Substitutions in a nanobody against a DUF4089 domain-containing protein

Target, DUF4089 domain-containing protein from Hyphomicrobiales: MTGPDNPLAPPQAPDPAEAARQIAVTAATLTELAQQAGLEIVARLLNLVRIEAEIKLSEVKFRPPVDSSPHNKS
Starting nanobody, the first template: QVQLQESGGGSVQPGGSLTLSCAASGYTDGIFLEGWFRQAPGKENEGVAAILIRYGSTTYADSVKGRFTISRDNAKDTVYLRMNSLKPEDTAIYYCASDDILRTRGNAWDYWGQGTQVTVSS

Folding the sequences together gives this model.
């Protein structure tokens, strides 16, 4: 069925890249909701959250993977 | 399916300059990070510079700040790495990479070029 996460164990400290990704996706959804509801200031604040989360995610992804199975290593 | 092709590698003397290019195709909707990694023989792959296409924000490794500049021509879907004040320690194979950052988990990047050699002779 589903299984990309481990729902059977309580989460430990979240991985910063995964947390930033989840925050960006959620903020984008909330921004759309706020726009549809005419909550202009709320939408602007949520869009700033989205932008910062996406930037932070890009910074975290800049580091090489910690997994010893790198993609396209030559 | 995103495809990347590097060019512009070569040999230069210390203090010299080179510009690498990475032509991309196949982008879809998404928030794409484009960047350059490098690997010298016997060393770990390391990030050099990246640009987040949607916003134009850039990130650099500390070892190249002030010497390297990443930029993008959005009309040509081409990212550039201008390398100035090159040092022998910059010698490596340079790889262009791209990733849809909201789709790919962790630090993995989905798309990689074939690599281009940069050699800075001592």
């Amino acid at each position: 069925m589903t299984g990309p996460d481990n729902p059977l164990a309580p989460p430990q400290a979240p991985d910063p890249a995964e947390a930033a990704r989840q925050i960006a996706v959620t903020a984008a959804t909330l921004t759309e909701l706020a726009q549809q509801a005419g909550l202009e200031i709320v939408a602007r604040l949520l869009n700033l959250v989205r932008i910062e989360a996406e930037i932070k995610l890009s910074e975290v992804k800049f580091r090489p993977p910690v997994d010893s199975s790198p993609h396209n290593k030559s | 399916q995103v495809q990347l092709q590097e060019s512009g590698g070569g040999s230069v003397q210390p203090g010299g300059s080179l510009t690498l290019s990475c032509a991309a195709s196949g982008y879809t909707d998404g928030i794409f990070l484009e960047g350059w990694f490098r690997q010298a023989p016997g060393k770990e792959n390391e990030g050099v510079a990246a640009i987040l296409i949607r916003y134009g924000s850039t990130t650099y490794a500390d070892s190249v700040k002030g010497r390297f500049t990443i930029s993008r021509d959005n009309a040509k879907d081409t990212v550039y790495l201008r390398m100035n004040s090159l040092k022998p320690e910059d010698t490596a194979i340079y790889y262009c990479a791209s990733d849809d950052i909201l789709r790919t988990r962790g630090n993995a990047w989905d798309y990689w070029g074939q690599g281009t050699q940069v050699t800075v002779s001592s």

Residues are numbered sequentially along each chain as shown. Every structure, contact and outcome below came from computation, and none was measured in the laboratory.

The starting nanobody was modelled against a mostly helical face of the target. Its CDR1 and CDR2 lay along the helix carrying target residues Arg50, Ile51, Glu54, Ile55, Ser58 and Phe62. CDR3 reached Leu57 and Lys61 on that helix, Glu18, Arg21 and Val25 on a neighbouring one, and Pro65 in a loop. The site therefore mixed greasy patches with charges of both signs. Binder Asp99 formed a salt bridge with target Lys61, binder Arg105 formed another with target Glu18, and binder Leu102 sat against target Val25.

Each candidate below was compared with the template, meaning the best design so far.

1. The first candidate carried S57M in CDR2, and it ranked worse than the template. Binder Ser57 had made only marginal contact with target Ile55. With methionine there, the model gave no trustworthy placement of the binder, so no new contacts can be read. Greasy bulk alone apparently did not help at this edge. The template was unchanged.

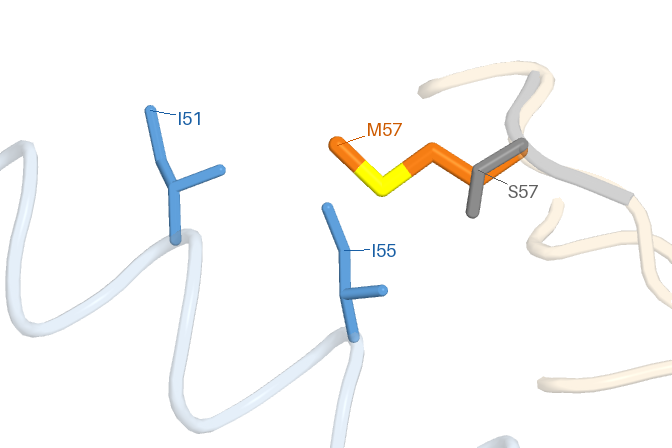
S57M, with the variant laid onto the earlier design's pose, near target Ile51 and Ile55; the old side chain is gray, the new one orange and the target's residues blue. These views use one predicted model apiece and draw its polar contacts as dashes; the discussion ignores those that don't recur across predictions.

2. The next substitution was L102A in CDR3, and it was a poorer predicted binder. Leu102 of the template rested against target Val25. Alanine is much smaller, so a likely reason is lost hydrophobic contact, although the variant's pose was too uncertain to confirm it. Leu102 stayed.

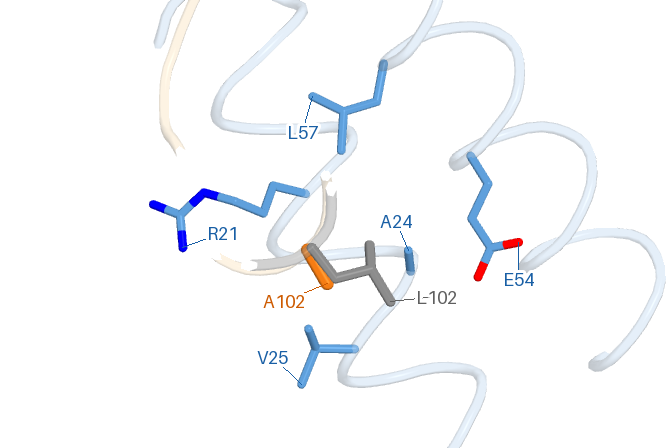
L102A in CDR3, near target Arg21, Ala24, Val25, Glu54 and Leu57.

3. T104F, also in CDR3, was expected to reduce affinity. In the template, the backbone of binder Thr104 hydrogen-bonded to target Lys61. The substitution left that backbone group in place but added a large aromatic ring, which may have been hard to accommodate. No reliable pose emerged to test the idea, and the template kept Thr104.

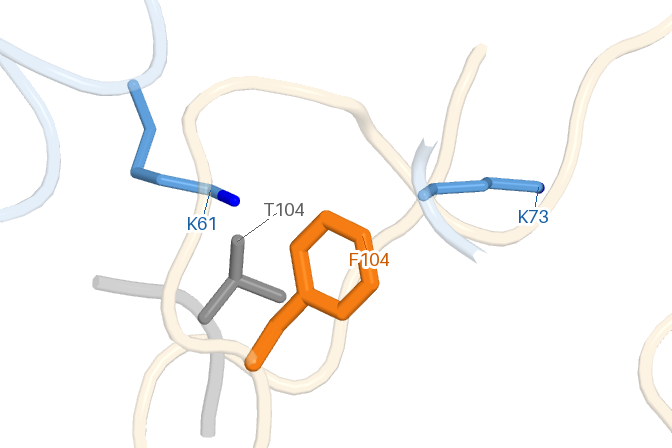
T104F in CDR3, near target Lys61 and Lys73.

4. S57Y returned to CDR2, and its predicted affinity was lower than the template's. Tyrosine offered both an aromatic ring and a hydroxyl in place of a small serine that only grazed target Ile55. The modelled complex was again not dependable, so the contacts leave the result unexplained. Ser57 remained.

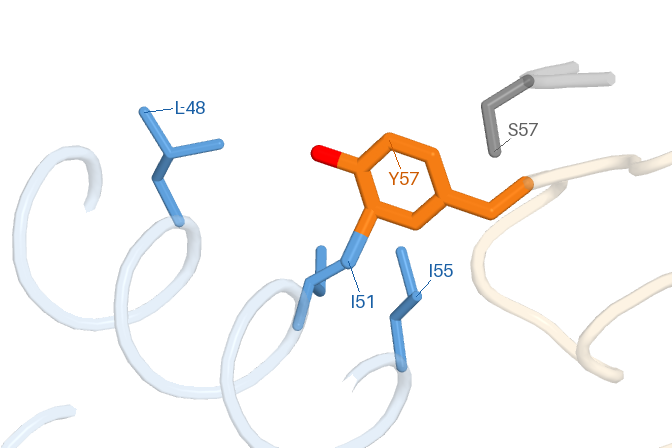
S57Y in CDR2, near target Leu48, Ile51 and Ile55.

5. I101K in CDR3 ranked worse. Binder Ile101 had lain against target Glu54, Leu57 and Lys61. Lysine could in principle suit Glu54, but it also brought a positive charge towards Lys61, and that repulsion may have contributed. The model could not place this variant with confidence. The template still carried Ile101.

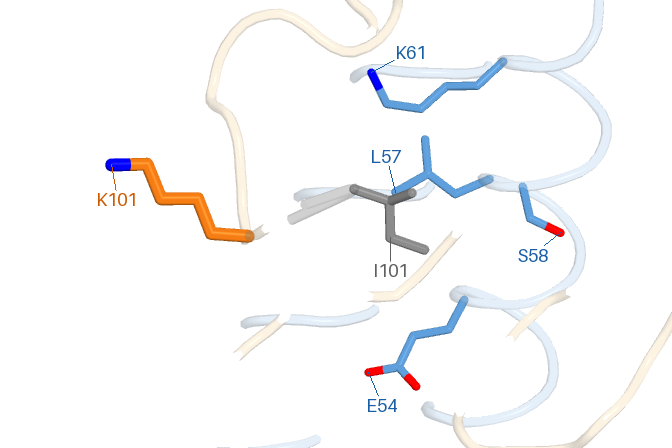
I101K, with the variant laid onto the earlier design's pose, near target Glu54, Leu57, Ser58 and Lys61.

6. D99W, at the start of CDR3, was a poorer predicted binder. It removed the negative charge with which binder Asp99 made its salt bridge to target Lys61. Tryptophan cannot replace that charge, which is a reasonable explanation for the drop, though the variant's own pose was unresolved. Asp99 was kept.

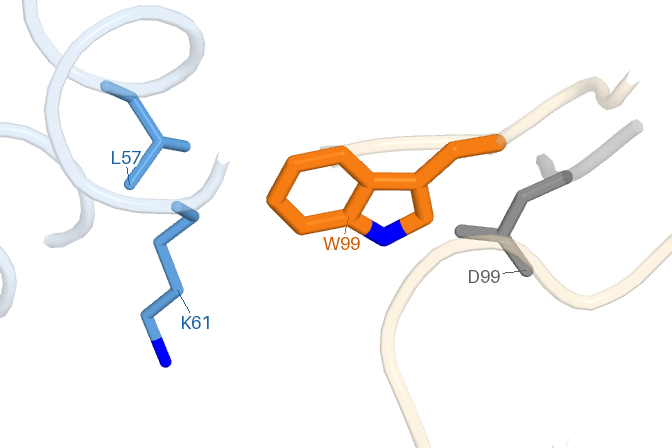
D99W in CDR3, near target Leu57 and Lys61.

7. S57H in CDR2 ranked better and became the new template. Where serine had hardly met target Ile55, binder His57 lay against both Ile55 and Glu59 and hydrogen-bonded to Glu59. The gain probably reflects a polar partner for the acidic Glu59, something methionine could not supply. Tyrosine is also polar, yet it had ranked worse here, so polarity cannot be the whole story.

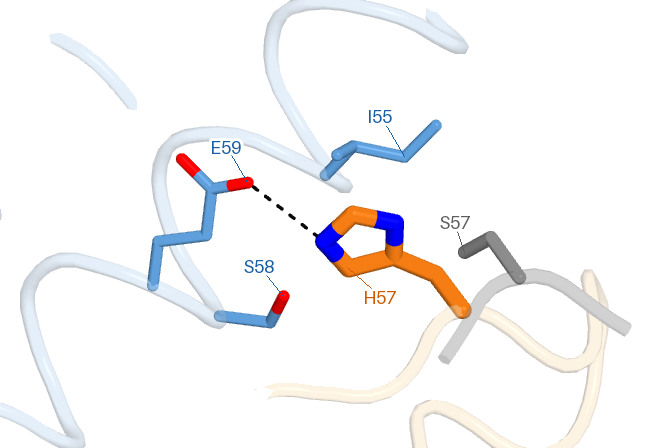
S57H in CDR2, near target Ile55, Ser58 and Glu59.

8. N107Y in CDR3 was expected to enhance affinity by a large margin, and it joined His57 in the template. Binder Asn107 had only skimmed target Ala17, Val60, Lys61 and Val66. Tyr107 contacted Asp15, Ala17, Val60, Pro64, Pro65 and Ser68, and hydrogen-bonded to Asp15 and to the backbone of Ala17. A broad aromatic side chain with a polar hydroxyl plausibly suits this mixed pocket. The gain came despite some losses, including the hydrogen bond from the backbone of binder Ala108 to target Lys61.

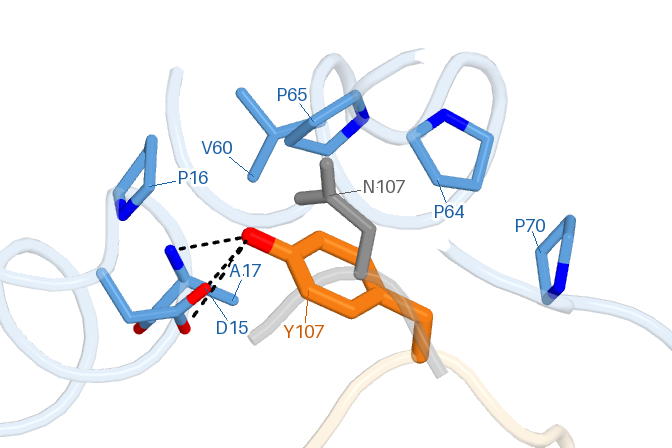
N107Y in CDR3, near target Asp15, Pro16, Ala17, Val60, Pro64, Pro65 and Pro70.

9. L52F in CDR2 ranked worse than the template. Binder Leu52 touched target Ile55 and Ser58; Phe52 kept both and added Glu54. Binder Arg54 also gained a salt bridge with target Glu54, while binder His57 lost its packing against Glu59. That loss may have mattered, but the contacts as a whole do not account for the result. Leu52 was retained.

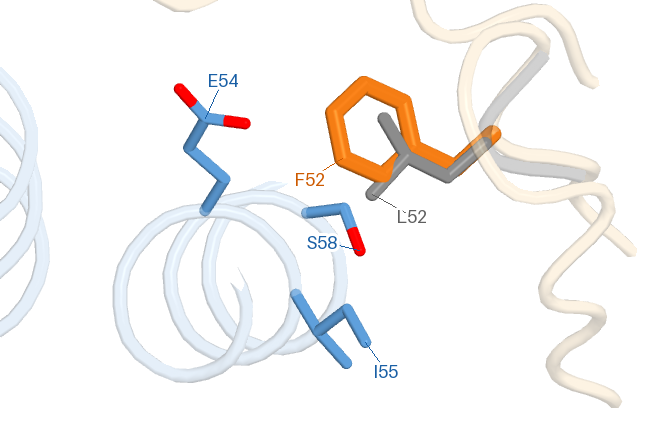
L52F in CDR2, near target Glu54, Ile55 and Ser58.

10. T58L, another CDR2 substitution, ranked about the same as the template. Neither binder Thr58 nor its leucine replacement made a lasting contact with the target. A side chain that does not meet the target would be expected to have little direct effect. With nothing gained, the template kept Thr58.

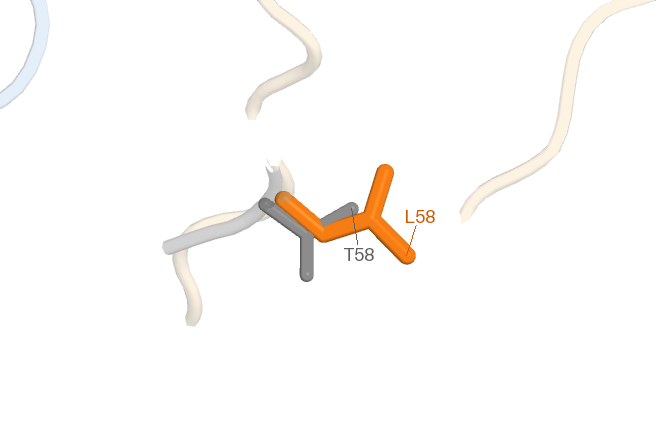
T58L in CDR2, where no target residue is close enough to be drawn.

11. L102R revisited CDR3, and its predicted affinity was lower. By this stage binder Leu102 lay against target Val25 and Glu54. Arg102 made only slight contact with Arg21 and Val25. Putting a positive charge near target Arg21 was probably unfavorable, and the hydrophobic contact was weakened as well. Leu102 stayed in the template.

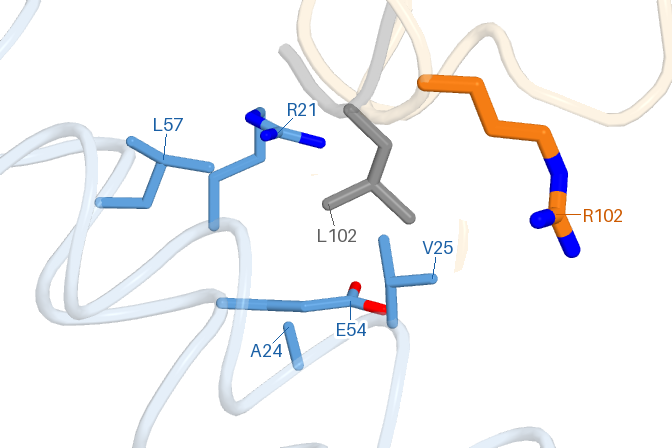
L102R in CDR3, near target Arg21, Ala24, Val25, Glu54 and Leu57.

12. Y107S shortened the side chain at binder position 107 and was a poorer predicted binder. Tyr107 had spanned target residues from Asp15 to Ser68, with hydrogen bonds to Asp15 and the Ala17 backbone. Ser107 retained only Pro64. Serine keeps a hydroxyl but is probably too small to cover this surface. The template kept Tyr107.

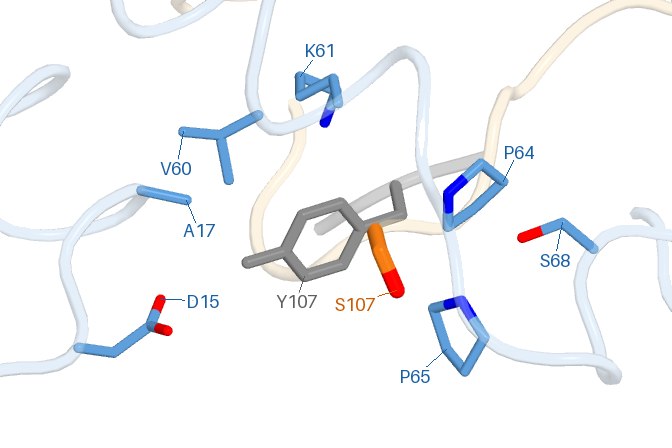
Y107S in CDR3, near target Asp15, Ala17, Val60, Lys61, Pro64, Pro65 and Ser68.

13. Y107M tested a flexible, greasy side chain at the same position and was expected to reduce affinity. Met107 contacted target Val60 and Lys61 but lost both of tyrosine's hydrogen bonds. The backbone of binder Ala108 regained its bond to Lys61, which did not rescue the ranking. Greasy contact without a polar group was apparently not enough, and Tyr107 stayed.

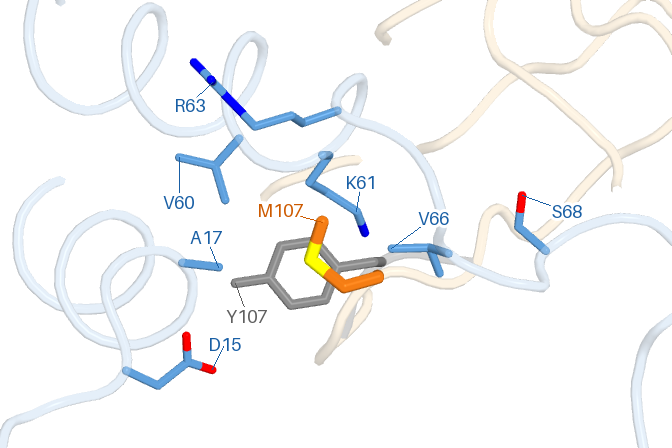
Y107M in CDR3, near target Asp15, Ala17, Val60, Lys61, Arg63, Val66 and Ser68.

14. L102F in CDR3 ranked far worse than the template. On paper its contacts looked richer: Phe102 kept target Val25 and Glu54, added Arg21 and Ala24, and its backbone hydrogen-bonded to Arg21. The only loss seen elsewhere was binder Ile101's contact with target Ser58. These contacts do not explain so large a drop. Leu102 remained.

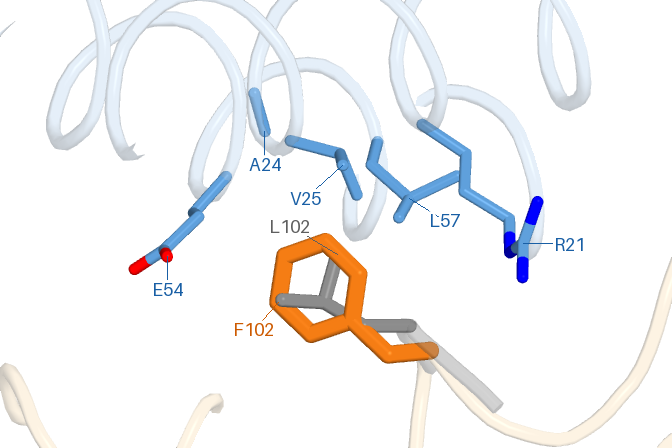
L102F in CDR3, near target Arg21, Ala24, Val25, Glu54 and Leu57.

15. L102G removed the side chain at that position, and predicted affinity was far lower. Gly102 kept no lasting target contact, whereas Leu102 had met Val25 and Glu54. Binder Tyr107 also lost its hydrogen bond to the Ala17 backbone. The missing hydrophobic side chain is a likely contributor. The template again kept Leu102.

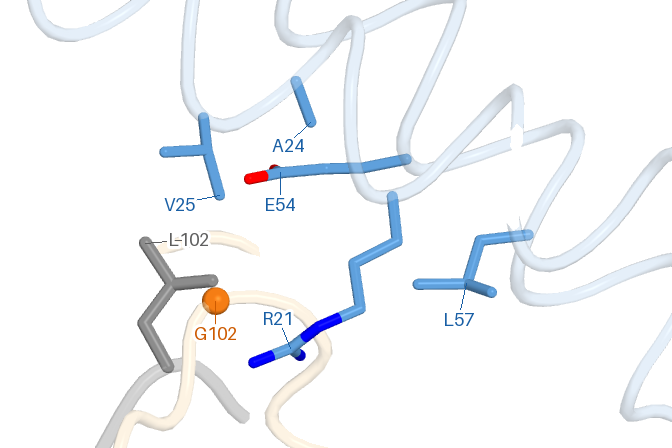
L102G in CDR3, near target Arg21, Ala24, Val25, Glu54 and Leu57.

16. I31L in CDR1 was a better predicted binder and became the template, alongside His57 and Tyr107. Leucine met the same target residue as isoleucine, Glu54. Elsewhere, binder Asn45 reached target Asn72, binder Arg54 formed a salt bridge with Glu54, and binder Tyr55 touched Ile55. The last two had also appeared in the poorer L52F candidate, so they cannot by themselves explain the gain.

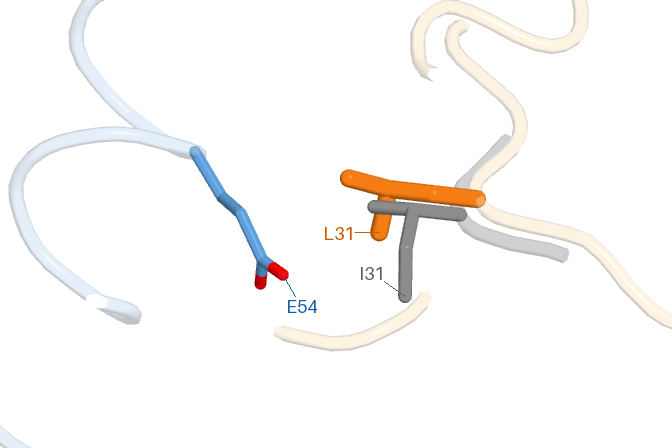
I31L in CDR1, near target Glu54.

17. Y107D placed a negative charge at binder position 107 and ranked worse. Asp107 touched only target Pro65, giving up tyrosine's wider contacts and both hydrogen bonds. Aspartate is smaller than tyrosine, and its charge was probably unwelcome near target Asp15. Binder Asp62 also lost its salt bridge with target Arg63. Tyr107 was kept.

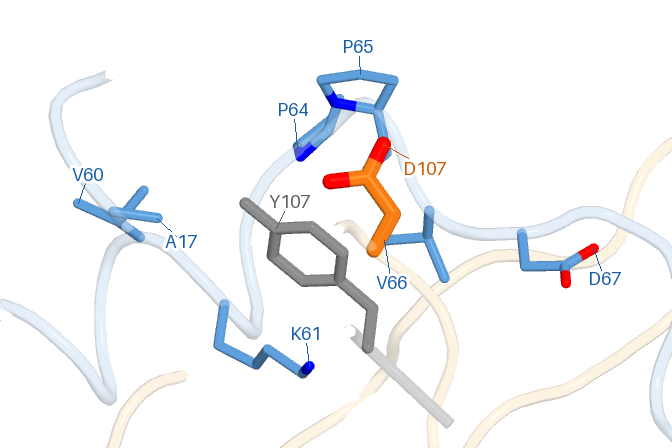
Y107D in CDR3, near target Ala17, Val60, Lys61, Pro64, Pro65, Val66 and Asp67.

The best design overall was therefore the template carrying S57H, N107Y and I31L, which ranked far better than the starting nanobody.

Final design: QVQLQESGGGSVQPGGSLTLSCAASGYTDGLFLEGWFRQAPGKENEGVAAILIRYGHTTYADSVKGRFTISRDNAKDTVYLRMNSLKPEDTAIYYCASDDILRTRGYAWDYWGQGTQVTVSS

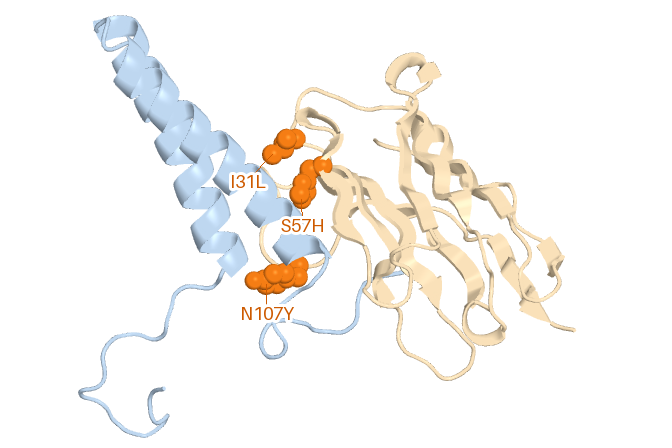
The whole final complex, with the target in pale blue, the binder in pale orange and the side chains that differ from the start shown as orange spheres.

What this target wants from a binder

The predictions favor a tyrosine at binder position 107, where it meets target Asp15, Ala17, Val60 and the Pro64–Pro65 loop. Asparagine, serine, methionine and aspartate all ranked below it, which suggests that both aromatic breadth and a polar group matter, and that a negative charge is best avoided.

At position 102 they favor leucine, facing target Val25 and Glu54. Alanine and glycine were probably too small and arginine wrongly charged; phenylalanine also ranked far lower, for reasons the contacts do not show. At position 57 they favor histidine, which can engage Ile55 and Glu59, over serine, methionine or tyrosine.

Evidence elsewhere rests on single substitutions. The predictions favor Asp99 opposite target Lys61, a hydrophobic Ile101 rather than lysine, Thr104 and Leu52 rather than phenylalanine, and leucine over isoleucine at position 31. Position 58 appears to matter little. In general, they favor matching charge and size to each part of the site, and caution against assuming that more bulk or more contacts will raise predicted affinity.